Designing a minibinder for a transposase helix-turn-helix domain protein

The target was a putative transposase helix-turn-helix domain-containing protein from Gammaproteobacteria: MNTKRAYKERFFPTPEQETLLAQSFGCARFVYNNTLRFRTDAYYKDGKSISHSEAEKRLVSLKKEFLWLNDISSVLLQQCLRDQQEAFKNFWSGRAKYPNFKKKHSNKVSG

The starting design was a 65-residue minibinder with three helices: SPAEDQEAAKRKIMRLLAQAEPPETEAEQEAAVDRIVSAIRRDFEVSDDDERSFRSFLRRQLPPQ

Here is the predicted structure of the unmutated complex.
């Protein structure tokens, strides 16, 4: 026998949903910050621009080292990597005018 | 040369981002952005429009918790 159910969508998270959302944001922030550091260190030290593929490989390594990253959505973590890649592309080579940094002090050598 | 200036600026920006502590609040985010912009402006000329674009980029790299 089929009973018709009145179902209301939940617009306010339960305490358990709030906990999961907080964990998901924390994991996403950790991955974003770790990968940012990876990109900036590689460029600062070696002049290497990290590709999106390399960032994805690093995420695989992070998931092996920090097992709690496996408790949340892989889609969320992958989106963090895509957002970061997009921000770098837009800033360094995007359609918006690339900022022009002109060194204030010429390379004058006294001697 | 302009190309050398851009590379030097990018190198410094990446170093400053690598050293920045992730902010916990919007106030900490703005302070971190301000510090990076100030450090860059010590060595490089940046127009007001370019600074706005640069600040927007920095905020995206330093989202608050």
């Amino acid at each position: 026998m089929n009973t018709k159910r009145a179902y209301k969508e939940r617009f306010f998270p339960t305490p358990e949903q709030e906990t999961l959302l907080a964990q998901s944001f924390g994991c996403a922030r950790f991955v974003y910050n770790n990968t940012l550091r990876f990109r900036t260190d590689a460029y600062y030290k070696d002049g290497k621009s990290i590709s999106h593929s390399e960032a994805e490989k690093r995420l695989v390594s992070l998931k092996k080292e920090f097992l709690w990253l496996n408790d949340i959505s892989s889609v969320l973590l992958q989106q963090c990597l895509r957002d970061q890649q997009e921000a770098f592309k837009n800033f360094w080579s995007g359609r918006a005018k690339y900022p022009n940094f002109k060194k204030k002090h010429s390379n004058k050598v006294s001697g | 040369s302009p190309a050398e200036d851009q590379e030097a600026a990018k190198r410094k920006i990446m170093r400053l981002l690598a050293q920045a502590e992730p902010p916990e609040t919007e106030a900490e985010q703005e302070a971190a952005v301000d510090r990076i912009v100030s450090a860059i402006r010590r060595d490089f000329e940046v127009s007001d429009d370019d600074e706005r674009s640069f600040r927007s980029f920095l905020r995206r790299q330093l989202p608050p918790q």

The site combined a helical surface rich in aromatic residues, including target Y32, Y43, Y44, F88, F91 and W92, with a target loop in which F101 was followed by K102, K103 and K104. Binder helix 1 reached across both regions, helix 2 and the segment after it ran beside the loop, and helix 3 lay against target A87, F88 and F91. All structures described here, and all gains, losses and ties in binding, were estimated by computation rather than measured. Each variant was made from the best design so far, called the baseline, and compared with it.

1. With K10M, the binder's hold on the target was predicted to loosen. In helix 1, K10 had rested against target Y43 and W92, whereas the methionine variant could not be placed reliably on the target. Lysine can offer aromatic rings both a hydrocarbon stem and a positive charge, so the charge may have mattered here. The starting design remained the baseline.

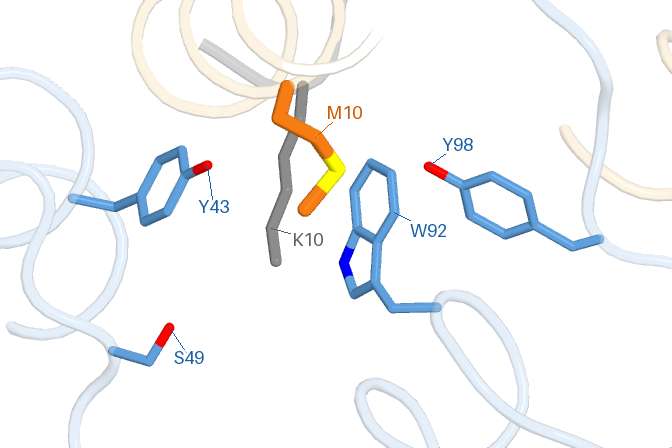
K10M overlaid on the earlier pose, with the old side chain in gray, the new one in orange, and target Y43, S49, W92 and Y98 in blue. Throughout, dashed lines are the polar contacts of just the one model drawn; the description keeps to bonds found in a majority of the models.

2. Under F54L, predicted binding was better. The phenylalanine in helix 3 had touched target F91 and F101, while the leucine touched only F91. Losing a contact does not explain a gain, but a smaller hydrophobic side chain may have fitted more comfortably beside these rings. F54L was carried forward.

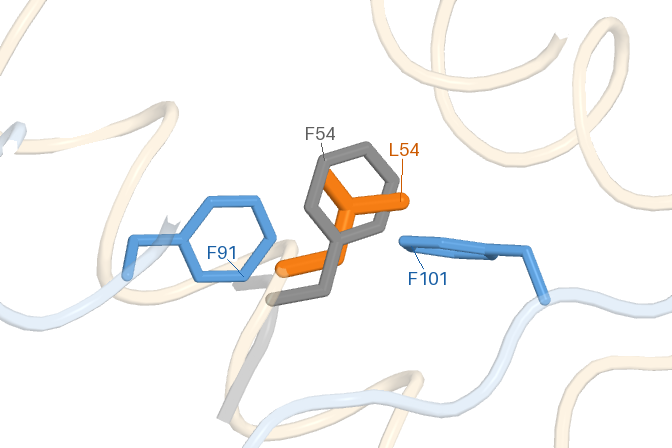
F54L beside target F91 and F101.

3. F57W/P64Q amounted to an upgrade in modelled binding. The tryptophan in helix 3 kept the phenylalanine's contacts with target A87, F88, F91 and W92 and added a hydrogen bond to the A87 backbone, something an indole NH can supply and a phenyl ring cannot. In the binder's tail, P64 had made no consistent contact, and Q64 only grazed target R29. Binder L54 also reached target F101, and binder P63 met target Y32. The hydrogen bond was an attractive explanation, though this variant alone could not separate the changes. Both entered the baseline.

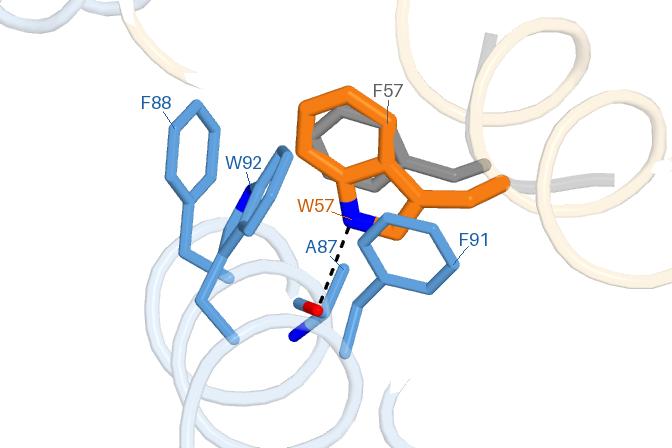
F57W among target A87, F88, F91 and W92.

4. For the K10M/W57F variant, binding was expected to deteriorate sharply. No dependable model of the complex emerged. The changes removed both the lysine beside target Y43 and W92 and the indole that bonded to target A87. K10M had already been unfavorable alone, and losing the tryptophan may have compounded the damage. Neither change was kept.

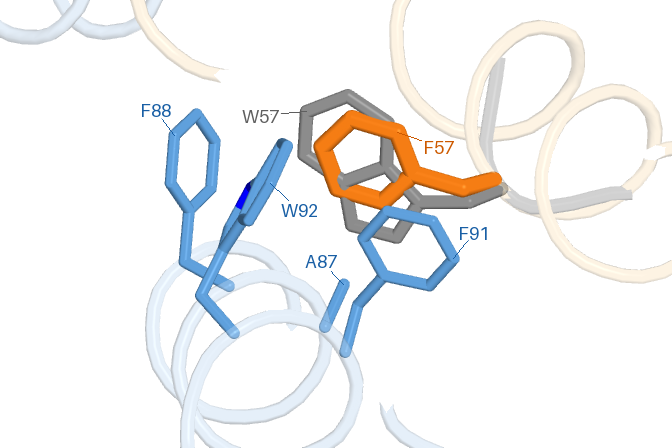
W57F overlaid on the earlier pose, with target A87, F88, F91 and W92.

5. The R42Q variant was predicted to bind about as well as the baseline. Arginine and glutamine alike only brushed target K104 from this position in helix 2, which suggested that the charge mattered little at this edge of the interface. The baseline kept R42.

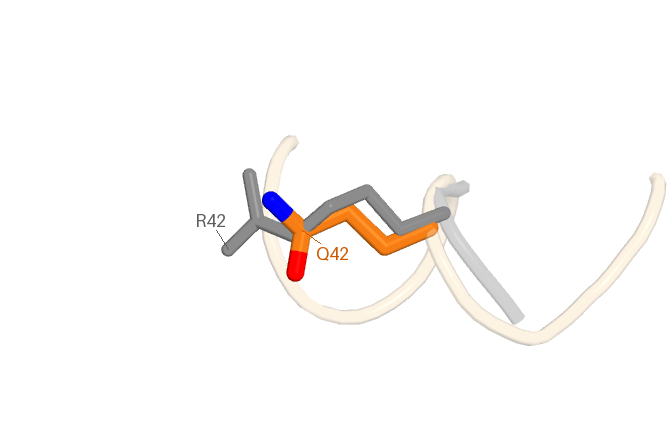
R42Q on the binder, with no target residue near enough to be drawn.

6. Against the target, the W57F form was computed to perform far worse than the baseline. Phenylalanine still sat among target A87, F88, F91 and W92, but the bond to the A87 backbone was gone. Binder M14 also lost target W92, and binder L54 lost target F101. New contacts from binder S53 to target F91 and R95 evidently did not compensate. This isolated change showed the value of W57, probably both as a hydrogen-bond donor and as a larger ring that helped seat its neighbors. The tryptophan stayed.

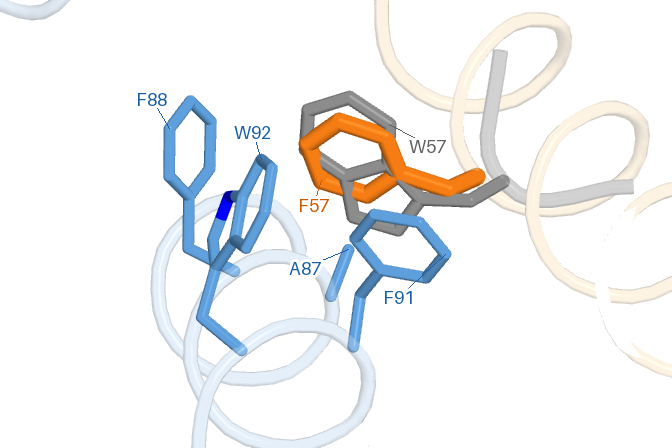
W57F with target A87, F88, F91 and W92 around it.

7. With A18Q, the modelled grip on the target weakened greatly. The alanine in helix 1 had fitted against target T40 and Y44, and glutamine exchanged these contacts for a hydrogen bond to target D41. Binder L17 came away from target T40, and binder R11 lost its bond to the target Y44 backbone. The longer side chain probably kept the helix from lying close, at a cost the new bond could not repay. A18 was retained.

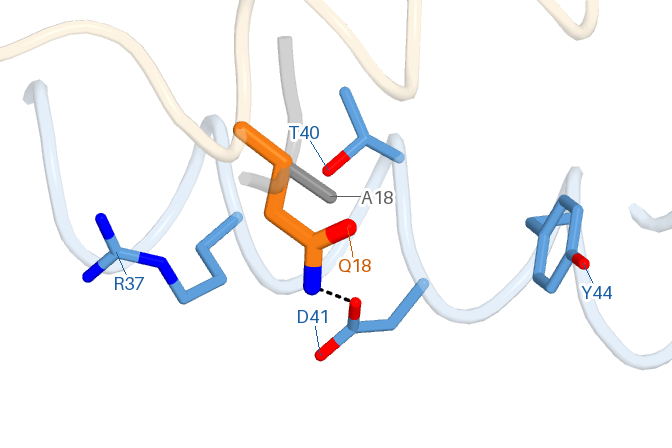
A18Q facing target R37, T40, D41 and Y44.

8. Under I40V/E45L, computed binding was far worse. I40 in helix 2 had leaned on target F101, while E45 in the following loop had paired its backbone with that of target K102 and lain along target K104. The variant had no reliable bound arrangement. Valine may have left a gap beside F101, and leucine removed a negative charge beside the target's lysines, but the blame could not be divided. Both changes were dropped.

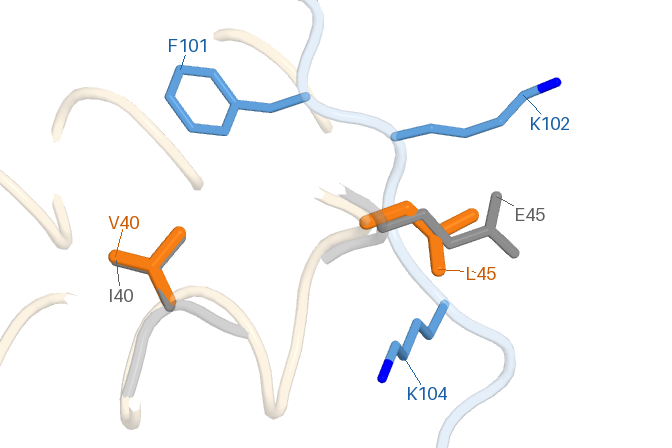
I40V/E45L overlaid on the earlier pose, with target F101, K102 and K104.

9. S53I came out as a downgrade in predicted binding. The serine in helix 3 had scarcely reached target F91, whereas isoleucine pressed against target F91, K97 and P99. These added contacts did not explain the loss, although a bulky, branched side chain may have been awkward so near the target loop. S53 stayed in the baseline.

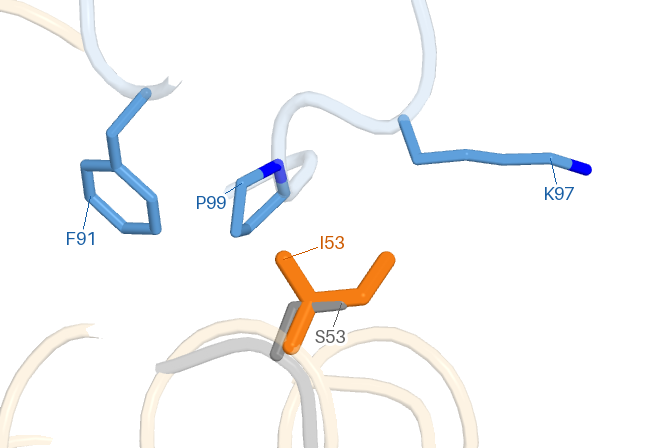
S53I beside target F91, K97 and P99.

10. For the Q6E variant, predicted binding deteriorated severely. From helix 1, Q6 had nestled against target Y98, N100 and F101, hydrogen bonding to Y98 and to the backbone of P99 and F101. The glutamate variant could not be positioned with confidence. Glutamate has nearly the same shape but is charged and lacks the amide NH2, so the likely problem was a missing donor for the target's backbone carbonyls. Q6 was kept.

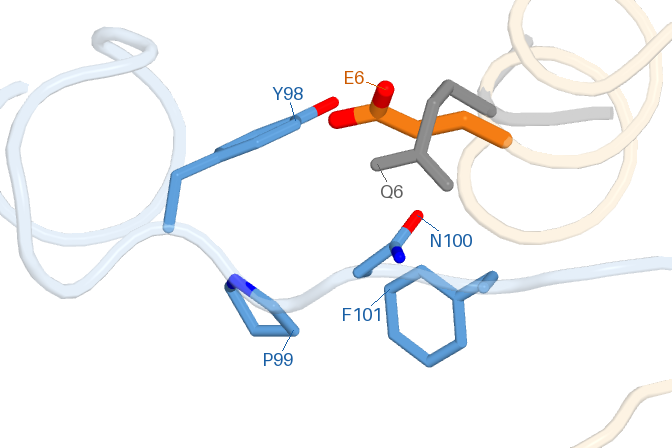
Q6E overlaid on the earlier pose, with target Y98, P99, N100 and F101.

11. The P22L variant was expected to bind less well than the baseline. Both proline and leucine touched target N33 from the loop after helix 1, but binder A18 lost its contact with target Y44. Proline restricts the backbone, and releasing that restraint may have shifted the end of the helix. The change was not carried forward.

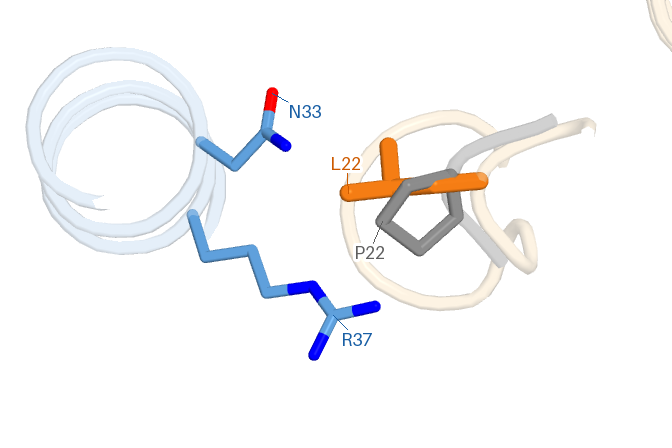
P22L near target N33 and R37.

12. The D5P form performed far below the baseline in predicted binding. D5, early in helix 1, had lain against target K102 and K103 and hydrogen bonded to the K103 backbone. With proline, the placement of the binder became uncertain. Loss of that bond, loss of a negative charge beside the lysines and distortion of the helix were all plausible causes. D5 remained.

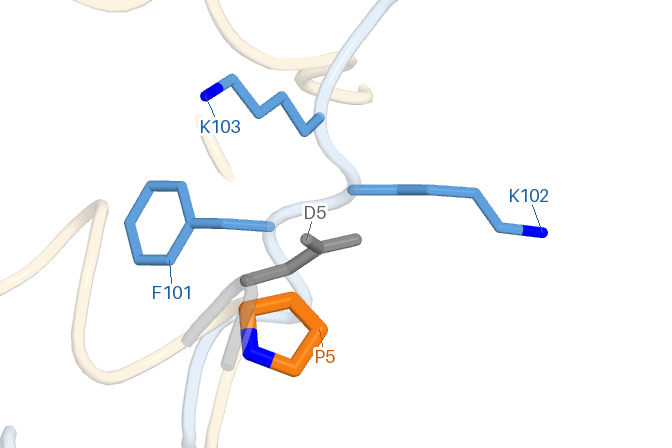
D5P overlaid on the earlier pose, with target F101, K102 and K103.

13. With M14Y, the binder's computed hold loosened considerably. Tyrosine kept the methionine's contacts from helix 1 to target T40, Y43, F88 and W92 and added a hydrogen bond to W92, while binder R11 no longer lay against target Y44. That modest difference hardly accounted for so large a loss. A flexible methionine may have conformed to this aromatic pocket better than a rigid ring could. The baseline kept M14.

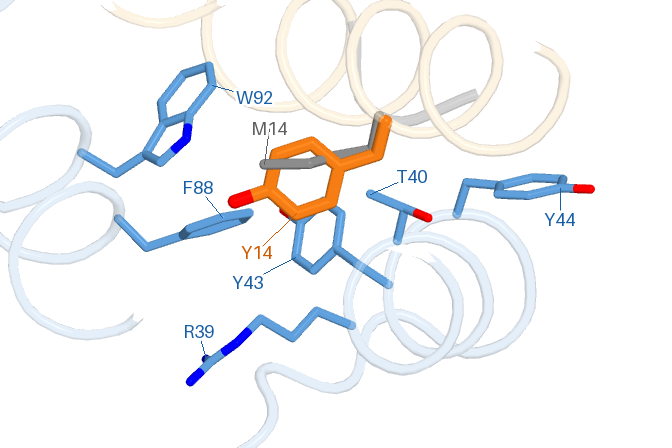
M14Y among target R39, T40, Y43, Y44, F88 and W92.

14. Under L54F/Q64R, modelled binding was much worse. Phenylalanine met target F91 and F101, as the baseline leucine did, and R64 made a hydrogen bond through its backbone to target R29. In helix 1, binder R11 and A18 both lost packing against target Y44. The result agreed with the earlier preference for leucine at position 54, although placing an arginine near target R29 could also have hurt. Neither change was adopted.

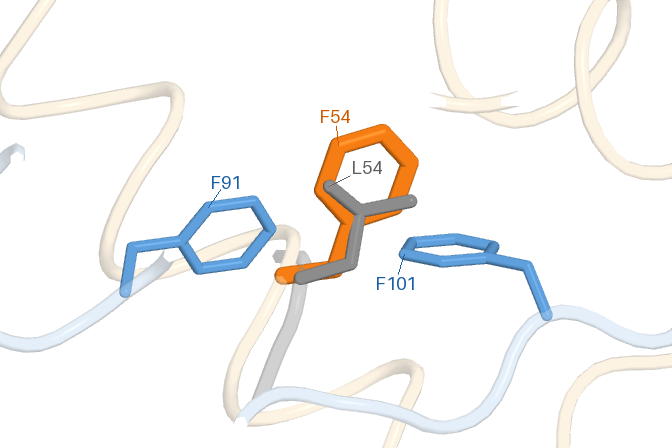
L54F next to target F91 and F101.

15. D5L/Q64M was a major downgrade in expected binding. No trustworthy bound structure was obtained. Leucine could not reproduce the aspartate's charge or hydrogen bonding at target K102 and K103, while methionine replaced a glutamine that only skimmed target R29. Taken with D5P, this pointed toward a need for the aspartate itself, since leucine suits a helix well, but a contribution from Q64M could not be excluded. The baseline was unchanged.

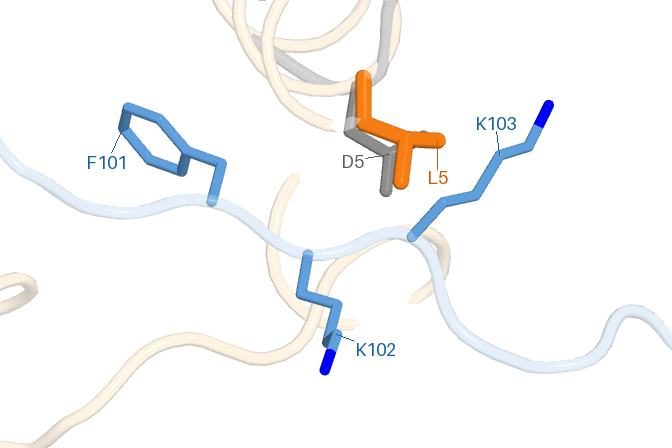
D5L overlaid on the earlier pose, with target F101, K102 and K103.

16. For the S53A/W57F variant, binding was predicted to fall steeply. Alanine touched target F91, and binder Q61 gained contact with target F88. Phenylalanine kept the tryptophan's neighbors but again lacked the bond to target A87. Binder L54 again lost target F101, and binder R11 lost its bond to the target Y44 backbone. W57F alone had caused a large loss, so S53A evidently offered no rescue. Both changes were discarded.

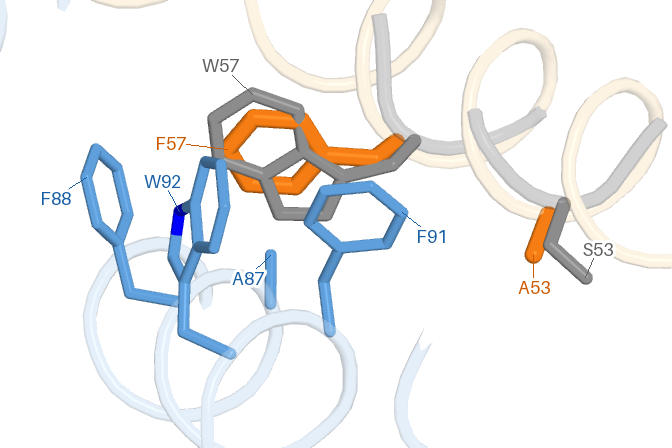
S53A/W57F with target A87, F88, F91 and W92.

17. The Q61P variant was predicted to bind better than the baseline. Just beyond helix 3, Q61 had hydrogen bonded to target Y32 and touched target L36. Proline instead lay against Y32, and its backbone accepted a hydrogen bond from target R29. That arginine also gained a bond to the backbone of binder P23 and a salt bridge with binder E24. Binder R60 exchanged its backbone bond to target Y32 for a hydrogen bond to target N33, and binder P63 left Y32. Proline may have set the tail in a shape that let it and the loop after helix 1 gather around R29. Q61P was kept.

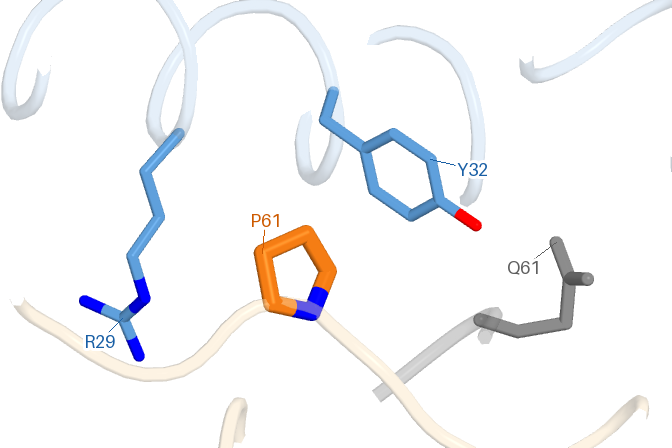
Q61P with target R29 and Y32, the earlier binder overlaid on the new pose.

The best design carried F54L/F57W/Q61P/P64Q. It was predicted to bind far better than the starting design, and its interface was modelled with confidence.

Its sequence was: SPAEDQEAAKRKIMRLLAQAEPPETEAEQEAAVDRIVSAIRRDFEVSDDDERSLRSWLRRPLPQQ

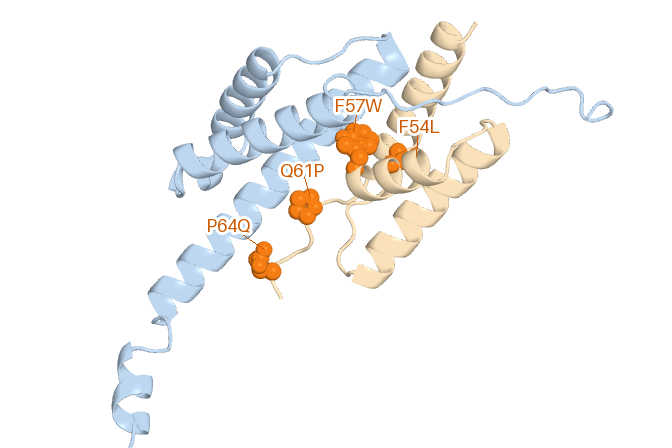
The whole final complex, with the target in pale blue, the binder in pale orange and the side chains that differ from the start as orange spheres.

On the target's aromatic surface, the predictions favored closely fitted side chains. In binder helix 3, that meant tryptophan at 57, able to donate a hydrogen bond to the target A87 backbone, leucine at 54 beside target F91, and serine over isoleucine at 53. In helix 1, it meant lysine at 10 against target Y43 and W92, flexible methionine at 14, and a small alanine at 18 where the helix approached target T40 and Y44.

Along the target loop, the predictions favored an aspartate at binder position 5 and a glutamine amide at 6, both bonding to the target backbone. Binder I40 and E45 also looked worth keeping, though they were changed only together. Near target R29, Y32 and N33, prolines were preferred at binder positions 22 and 61. Binder position 42 tolerated glutamine, and Q64 was never shown to help by itself. The changes to avoid were those that added bulk at 14, 18 or 53, or removed the charged or hydrogen-bonding groups at 5, 6, 10 or 57. An extra contact was a poor guide by itself, since several variants gained one and were still predicted to bind worse.